The site on this HEAT repeat domain-containing protein from Pseudomonas posed a mixed chemical problem. Its helices and loops presented aromatic and aliphatic side chains among charged and polar ones, so a binder had to cover nonpolar surface while leaving those polar groups either hydrated or paired.

The target sequence was: MDSSFDELIDRAMYLGVHQVAYPIDIFGIARLLAEHASDDADFEKILLLVSDPENHFTRWAAIRAIGILGPASVAKARATLEARTRLEDFPLARQELYSALGSITD

The starting minibinder, of 68 residues, was: SNVRESDLSRKELIVVIQVELFLEEEKPKGSRAAMERARRVYRELIEWAERKGLPLAAEYLRQVLREL

A model of the two together, with the target as the first chain:
């Protein structure tokens, strides 16, 4: 069980790094992270991925996972998401940030 | 003149495929807002690809954008 979620986190951390096949399943990894996050510790692991310093696919998948979890989870992550919005250079991750934060702003 | 997927490096292909998945998510919504978001994201990705030294990906995305 613990190794299963940690394996999903590991897969998200290395999106695009070792891939030889074309579709990187960012949407699938995001869904699996959201479906299998069982407690606050798992959620905090997802939050760390939002701030990944190098891998924009990792950040994108993590932001999307928080959005899938819903507005309450977005609200819990708000400070992290707002901080990332000020830094995010990858347009797909930035659009995901706008979408997630939009679910809790007015 | 036209950039094909077979012309792209591995790094470029990864980006292009993920952008195509984004477009396939937005297109079915059928709203003006969804298409305006898609066009904006494509323009930003073209600029991003050029900054990252991915000129064929940028040109490929330009080709797609002209059809949006």

All structures and changes in binding described here came from computation, not measurement. Each trial mutated the best binder so far, termed the reference, and its mutations were carried forward only if predicted binding improved.

## Trial 1: position 45

Leucine 45, which lay in the binder's second helix against target Phe90, Pro91 and Leu92, was mutated to methionine. In the model, this appeared to leave the binder far better at binding, and the variant became the reference. Met45 touched the same residues, while binder Gln18 lost contact with target Ile26. The longer, more flexible side chain may have fitted the nonpolar patch more closely.

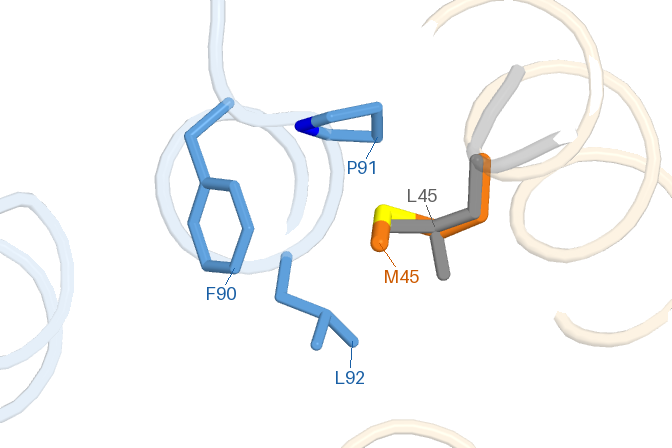
Leucine 45 to methionine, with the old side chain in gray, the new one in orange, and target Phe90, Pro91 and Leu92 in blue. Throughout, dashed lines are the polar contacts of just the one model drawn; the text follows the consensus of the predictions, so the two can differ.

## Trial 2: positions 21 and 45

Leucine 21 to valine, in the first helix, was paired with methionine 45 to alanine. Leu21 had touched target Pro23, and Met45 the Phe90 patch. The pair was predicted to be strongly affinity-reducing. No reliable bound arrangement emerged, so lost nonpolar bulk was only a possible cause.

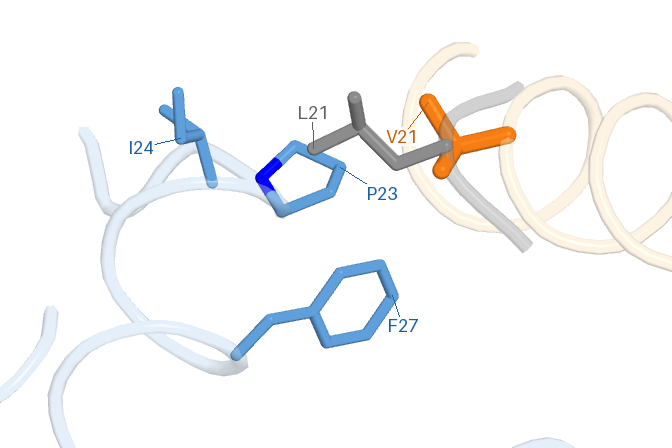
Leucine 21 to valine, with target Pro23, Ile24 and Phe27.

## Trial 3: position 52

Lysine 52, which formed a salt bridge from the second helix to target Asp89, was mutated to leucine. Against the target, the variant performed worse than the reference in the prediction. Leu52 found no lasting partner, and binder Trp48 also lost contact with Asp89, suggesting that the charge pair had secured this edge of the interface.

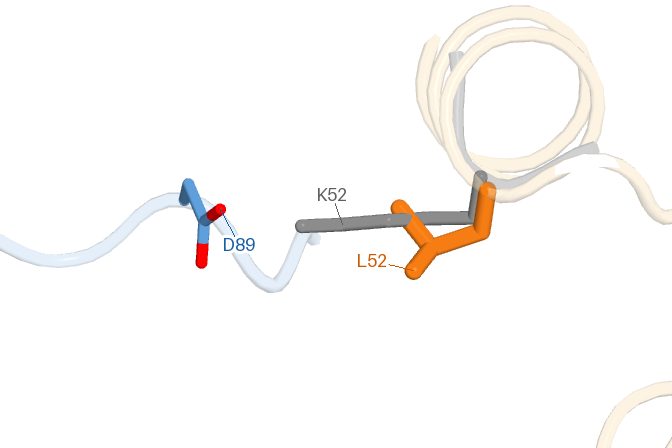
Lysine 52 to leucine, with target Asp89.

## Trial 4: positions 18 and 25

Glutamine 18 to methionine accompanied glutamate 25 to glutamine in the first helix. Gln18 had hydrogen-bonded to the backbone of target Ile24 and touched Ile24, Phe57 and Trp60; Glu25 had touched target Phe27 and formed a salt bridge with Arg64. Predicted binding strength seemed lower than for the reference. Met18 met Pro23, Ile24 and Trp60, and Gln25 kept Phe27, but the hydrogen bond and salt bridge were gone. Either loss could have contributed.

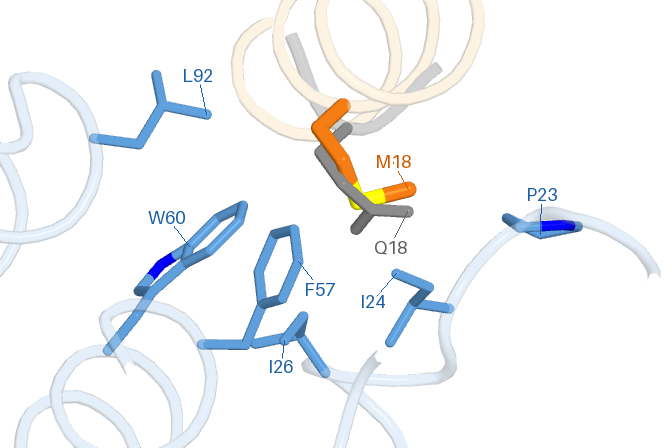
Glutamine 18 to methionine, with target residues including Pro23, Ile24, Phe57 and Trp60.

## Trial 5: positions 17 and 19

Isoleucine 17 to arginine was combined with valine 19 to alanine, both in the first helix. Ile17 had rested on target Pro23, whereas Val19 only grazed target Leu92. The modelled binder appeared to bind better, and both mutations entered the reference. Arg17 and Ala19 kept those contacts, while binder Val41 lost one with Leu92, so the contacts did not explain the gain.

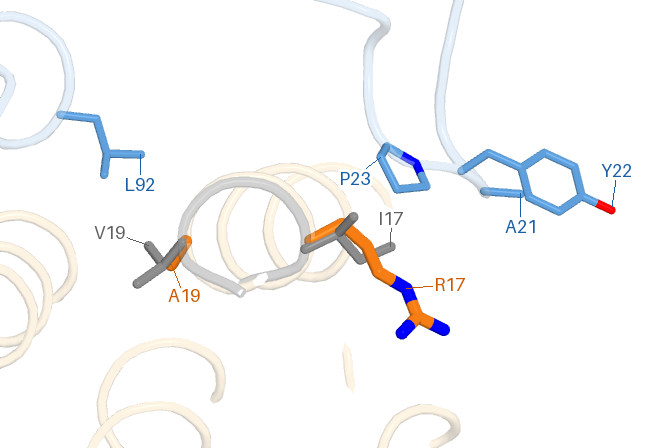
Isoleucine 17 to arginine and valine 19 to alanine, with target Ala21, Tyr22, Pro23 and Leu92.

## Trial 6: positions 21 and 25

Leucine 21 to valine was tested with glutamate 25 to proline. Both old residues touched target Phe27 in this reference, and Glu25 also paired with Arg64. The computed effect was a large reduction in affinity. Val21 met target Pro23 instead, and Pro25 had no steady partner. Binder Phe22 gained target Trp60, but other contacts with target Ile24 and Gln95 disappeared. Proline may have distorted the helix besides removing the salt bridge, although its effect was not isolated.

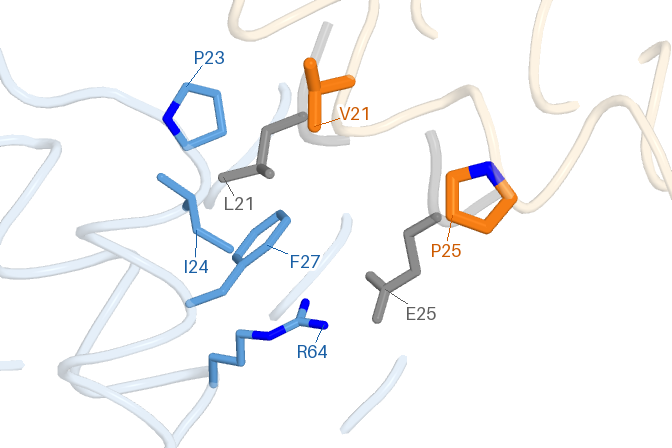
Leucine 21 to valine and glutamate 25 to proline, with target Pro23, Ile24, Phe27 and Arg64.

## Trial 7: position 37

Arginine 37, lying against target Gln95 from the second helix, was mutated to glutamine. The variant was predicted to perform far worse than the reference. Gln37 still touched Gln95, and binder Arg17 lost target Pro23, a modest difference that left so large a decline unexplained.

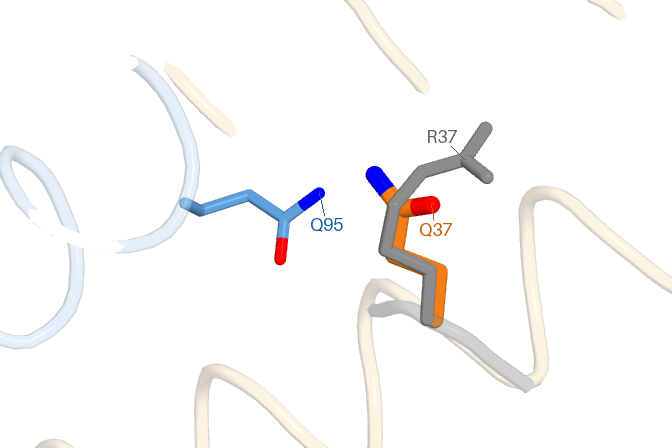
Arginine 37 to glutamine, with target Gln95.

## Trial 8: positions 19 and 22

Alanine 19 to proline was paired with phenylalanine 22 to valine in the first helix. Ala19 had skimmed target Leu92, while Phe22 sat against Leu92 and Gln95. Modelled binding strength seemed far lower than for the reference. Pro19 remained marginal, and Val22 only brushed target Phe27, Trp60 and Leu92, although binder Leu21 gained Pro23 and Trp60. Loss of the aromatic ring, helix strain from proline, or both were plausible causes.

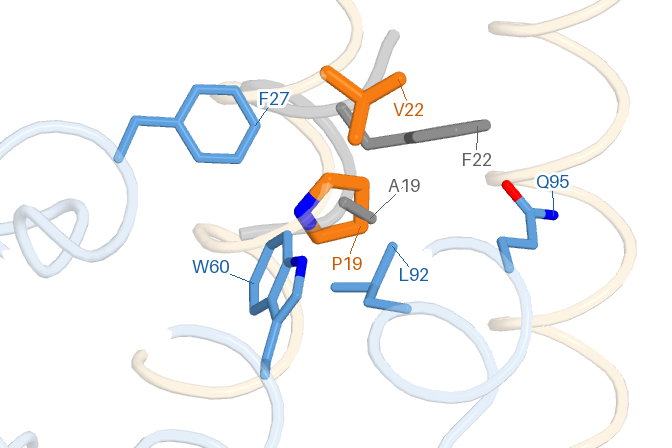
Phenylalanine 22 to valine and alanine 19 to proline, with target Phe27, Trp60, Leu92 and Gln95.

## Trial 9: position 40

Arginine 40, a second-helix residue hydrogen-bonded to target Gln95, was mutated to glycine. In the model, this appeared to leave the binder far worse at binding. Gly40 made no persistent contact. The missing hydrogen bond probably mattered, though glycine may also have loosened the helix.

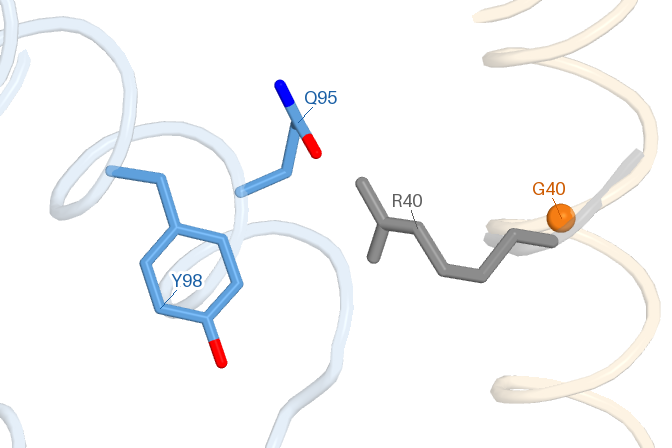
Arginine 40 to glycine, with target Gln95 and Tyr98.

## Trial 10: position 44

Glutamate 44 in the second helix, which touched target Pro91 and formed a salt bridge with Arg94, was mutated to isoleucine. This was predicted to be a strongly affinity-reducing change. The complex could not be modelled with confidence, but isoleucine's inability to pair with Arg94 offered a likely reason.

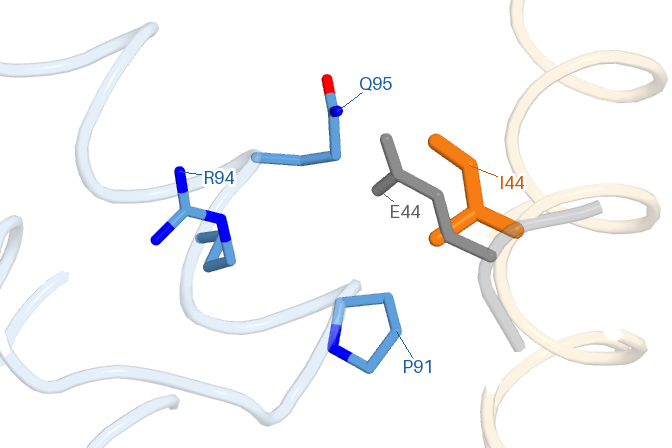
Glutamate 44 to isoleucine, with target Pro91, Arg94 and Gln95.

## Trial 11: positions 17 and 22

Arginine 17 to valine accompanied phenylalanine 22 to lysine. Arg17 had touched target Pro23, and Phe22 target Leu92 and Gln95. The variant performed far worse than the reference in the calculation, and its placement was uncertain. A charge beside nonpolar Leu92 may have been costly, but the mutations could not be separated.

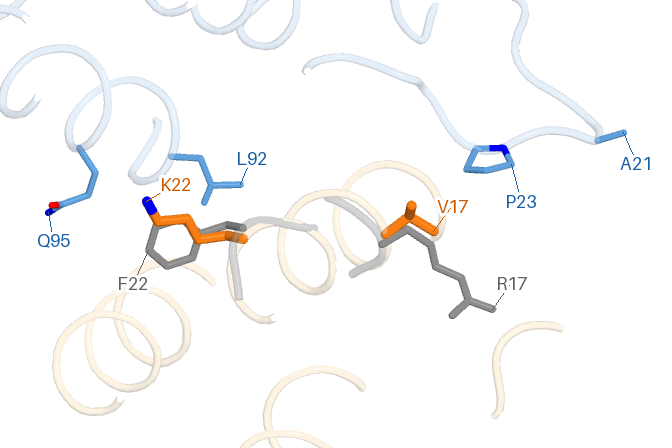
Arginine 17 to valine and phenylalanine 22 to lysine, with target Ala21, Pro23, Leu92 and Gln95.

## Trial 12: position 44

Glutamate 44, the partner of target Pro91 and Arg94, was mutated to tryptophan. Expected binding strength was far lower than for the reference. Trp44 lay against target Pro91, Arg94 and Tyr98, while binder Gln18 lost target Ile24. Broader packing apparently could not replace the salt bridge.

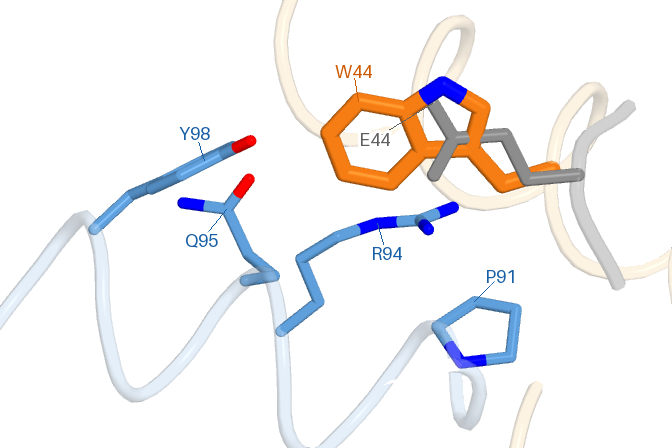
Glutamate 44 to tryptophan, with target Pro91, Arg94, Gln95 and Tyr98.

## Trial 13: positions 10 and 44

Arginine 10 to glutamate, in the first helix, was combined with glutamate 44 to isoleucine. Arg10 had touched target Val20, and Glu44 target Pro91 and Arg94. The modelled binder appeared far worse at binding and had no dependable placement. Since Ile44 alone had done likewise, the effect of Glu10 remained unknown.

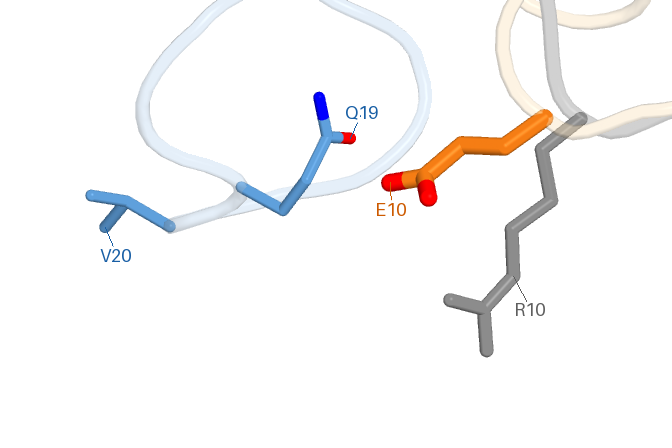
Arginine 10 to glutamate, with target Gln19 and Val20.

## Trial 14: positions 14 and 18

Isoleucine 14 to alanine was paired with glutamine 18 to glycine in the first helix. Both old residues had touched target Ile24 and Phe57, and Gln18 also Pro23 and Trp60. The pair was predicted to be affinity-enhancing and entered the reference. Ala14 kept Phe57, Gly18 merely grazed target Trp60 and Leu92, and binder Arg17 lost Pro23. These sparser contacts did not explain the gain, although smaller residues may have let the helix settle more comfortably.

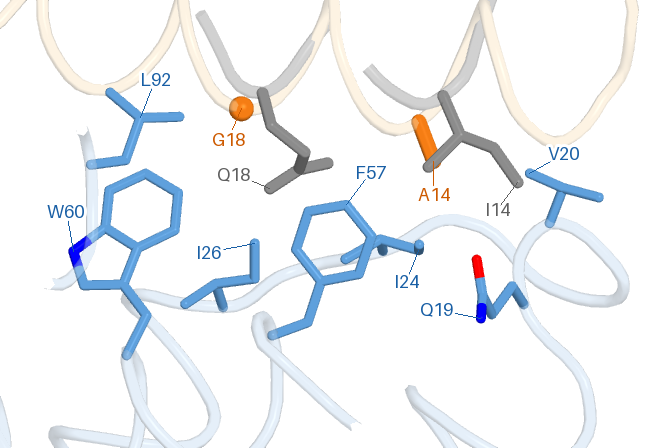
Glutamine 18 to glycine and isoleucine 14 to alanine, with target residues including Ile24, Phe57, Trp60 and Leu92.

## Trial 15: position 10

Arginine 10, still against target Val20, was mutated to glycine. The variant was predicted to perform about on par with the reference and was not retained. Gly10 made only glancing contact with target Gln19, suggesting that the arginine's packing on this loop had contributed little.

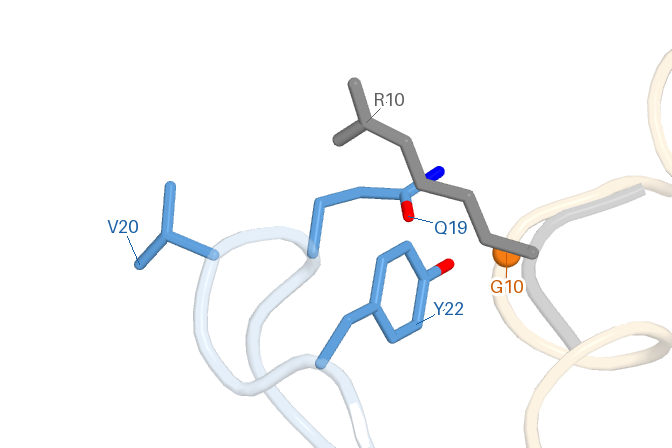
Arginine 10 to glycine, with target Gln19, Val20 and Tyr22.

## Trial 16: positions 11 and 45

Lysine 11 to tryptophan, in the first helix, accompanied methionine 45 to tryptophan. Lys11 had scarcely reached target Gln19, whereas Met45 covered target Phe90, Pro91 and Leu92. Computed binding strength seemed far lower than for the reference, and no trustworthy complex resulted. Trp45 may have been too bulky for the patch, though Trp11 could also have contributed.

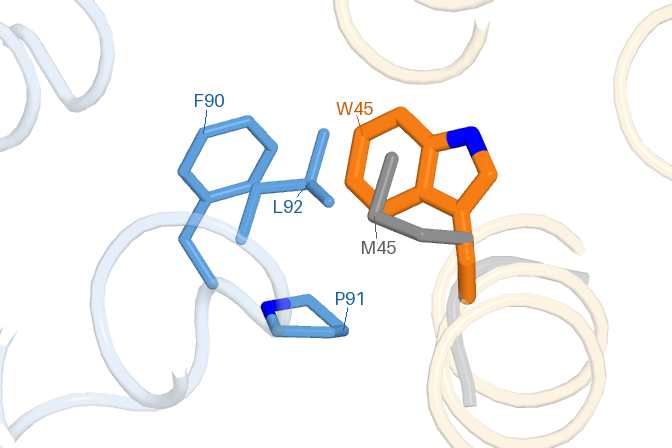
Methionine 45 to tryptophan, with target Phe90, Pro91 and Leu92.

## Trial 17: positions 22 and 44

Phenylalanine 22 to valine was combined with glutamate 44 to phenylalanine. Phe22 had engaged target Leu92 and Gln95, and Glu44 target Pro91 and Arg94. In the model, the pair appeared to leave the binder far worse at binding. Val22 met target Trp60 instead, Phe44 kept only Pro91, and binder Arg37 and Arg40 both lost Gln95. The disruption thus seemed to spread beyond the mutated positions.

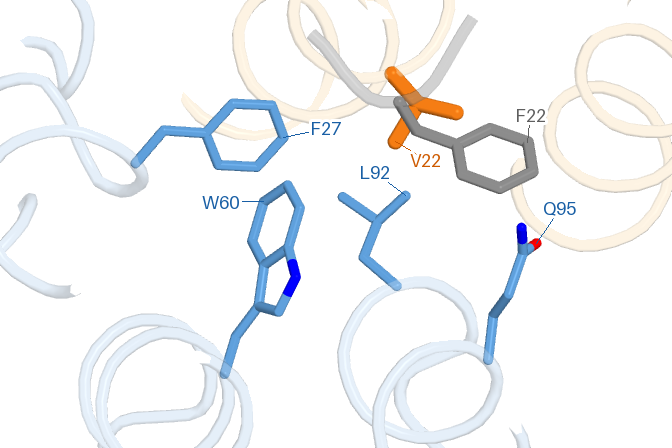
Phenylalanine 22 to valine, with target Phe27, Trp60, Leu92 and Gln95.

## Preferences of the site

The best design was the variant from trial 14, which carried Ala14, Arg17, Gly18, Ala19 and Met45. It was predicted to bind far better than the start, through a confidently modelled interface.

Its sequence was: SNVRESDLSRKELAVVRGAELFLEEEKPKGSRAAMERARRVYREMIEWAERKGLPLAAEYLRQVLREL

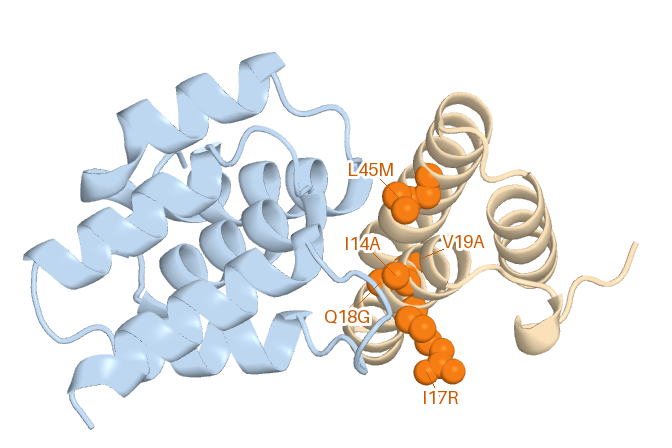
The final complex, with the target in pale blue, the binder in pale orange, and side chains that differ from the start as orange spheres.

The predictions favored nonpolar cover for target Phe90, Pro91 and Leu92, supplied by flexible Met45 alongside aromatic Phe22 and Trp48. Binder Leu21 covered target Ile26 and Phe27. Of these, only Met45 was tested in isolation, and Trp48 was never varied.

Around this center they favored complementary polar groups: an acid at binder position 44 for target Arg94, a base at 52 for Asp89, and arginines at 37 and 40 beside Gln95. An acid at 25 for target Arg64 had support only from paired mutations, as did small residues at 14, 18 and 19 and arginine at 17. Position 10 tolerated losing its side chain.

The predictions argued most clearly against exchanging salt bridges for hydrophobic side chains or shortening the arginines beside Gln95. Less conclusively, they disfavored proline within the first helix, smaller or charged replacements for Phe22, valine at 21, and very small or very bulky residues at 45.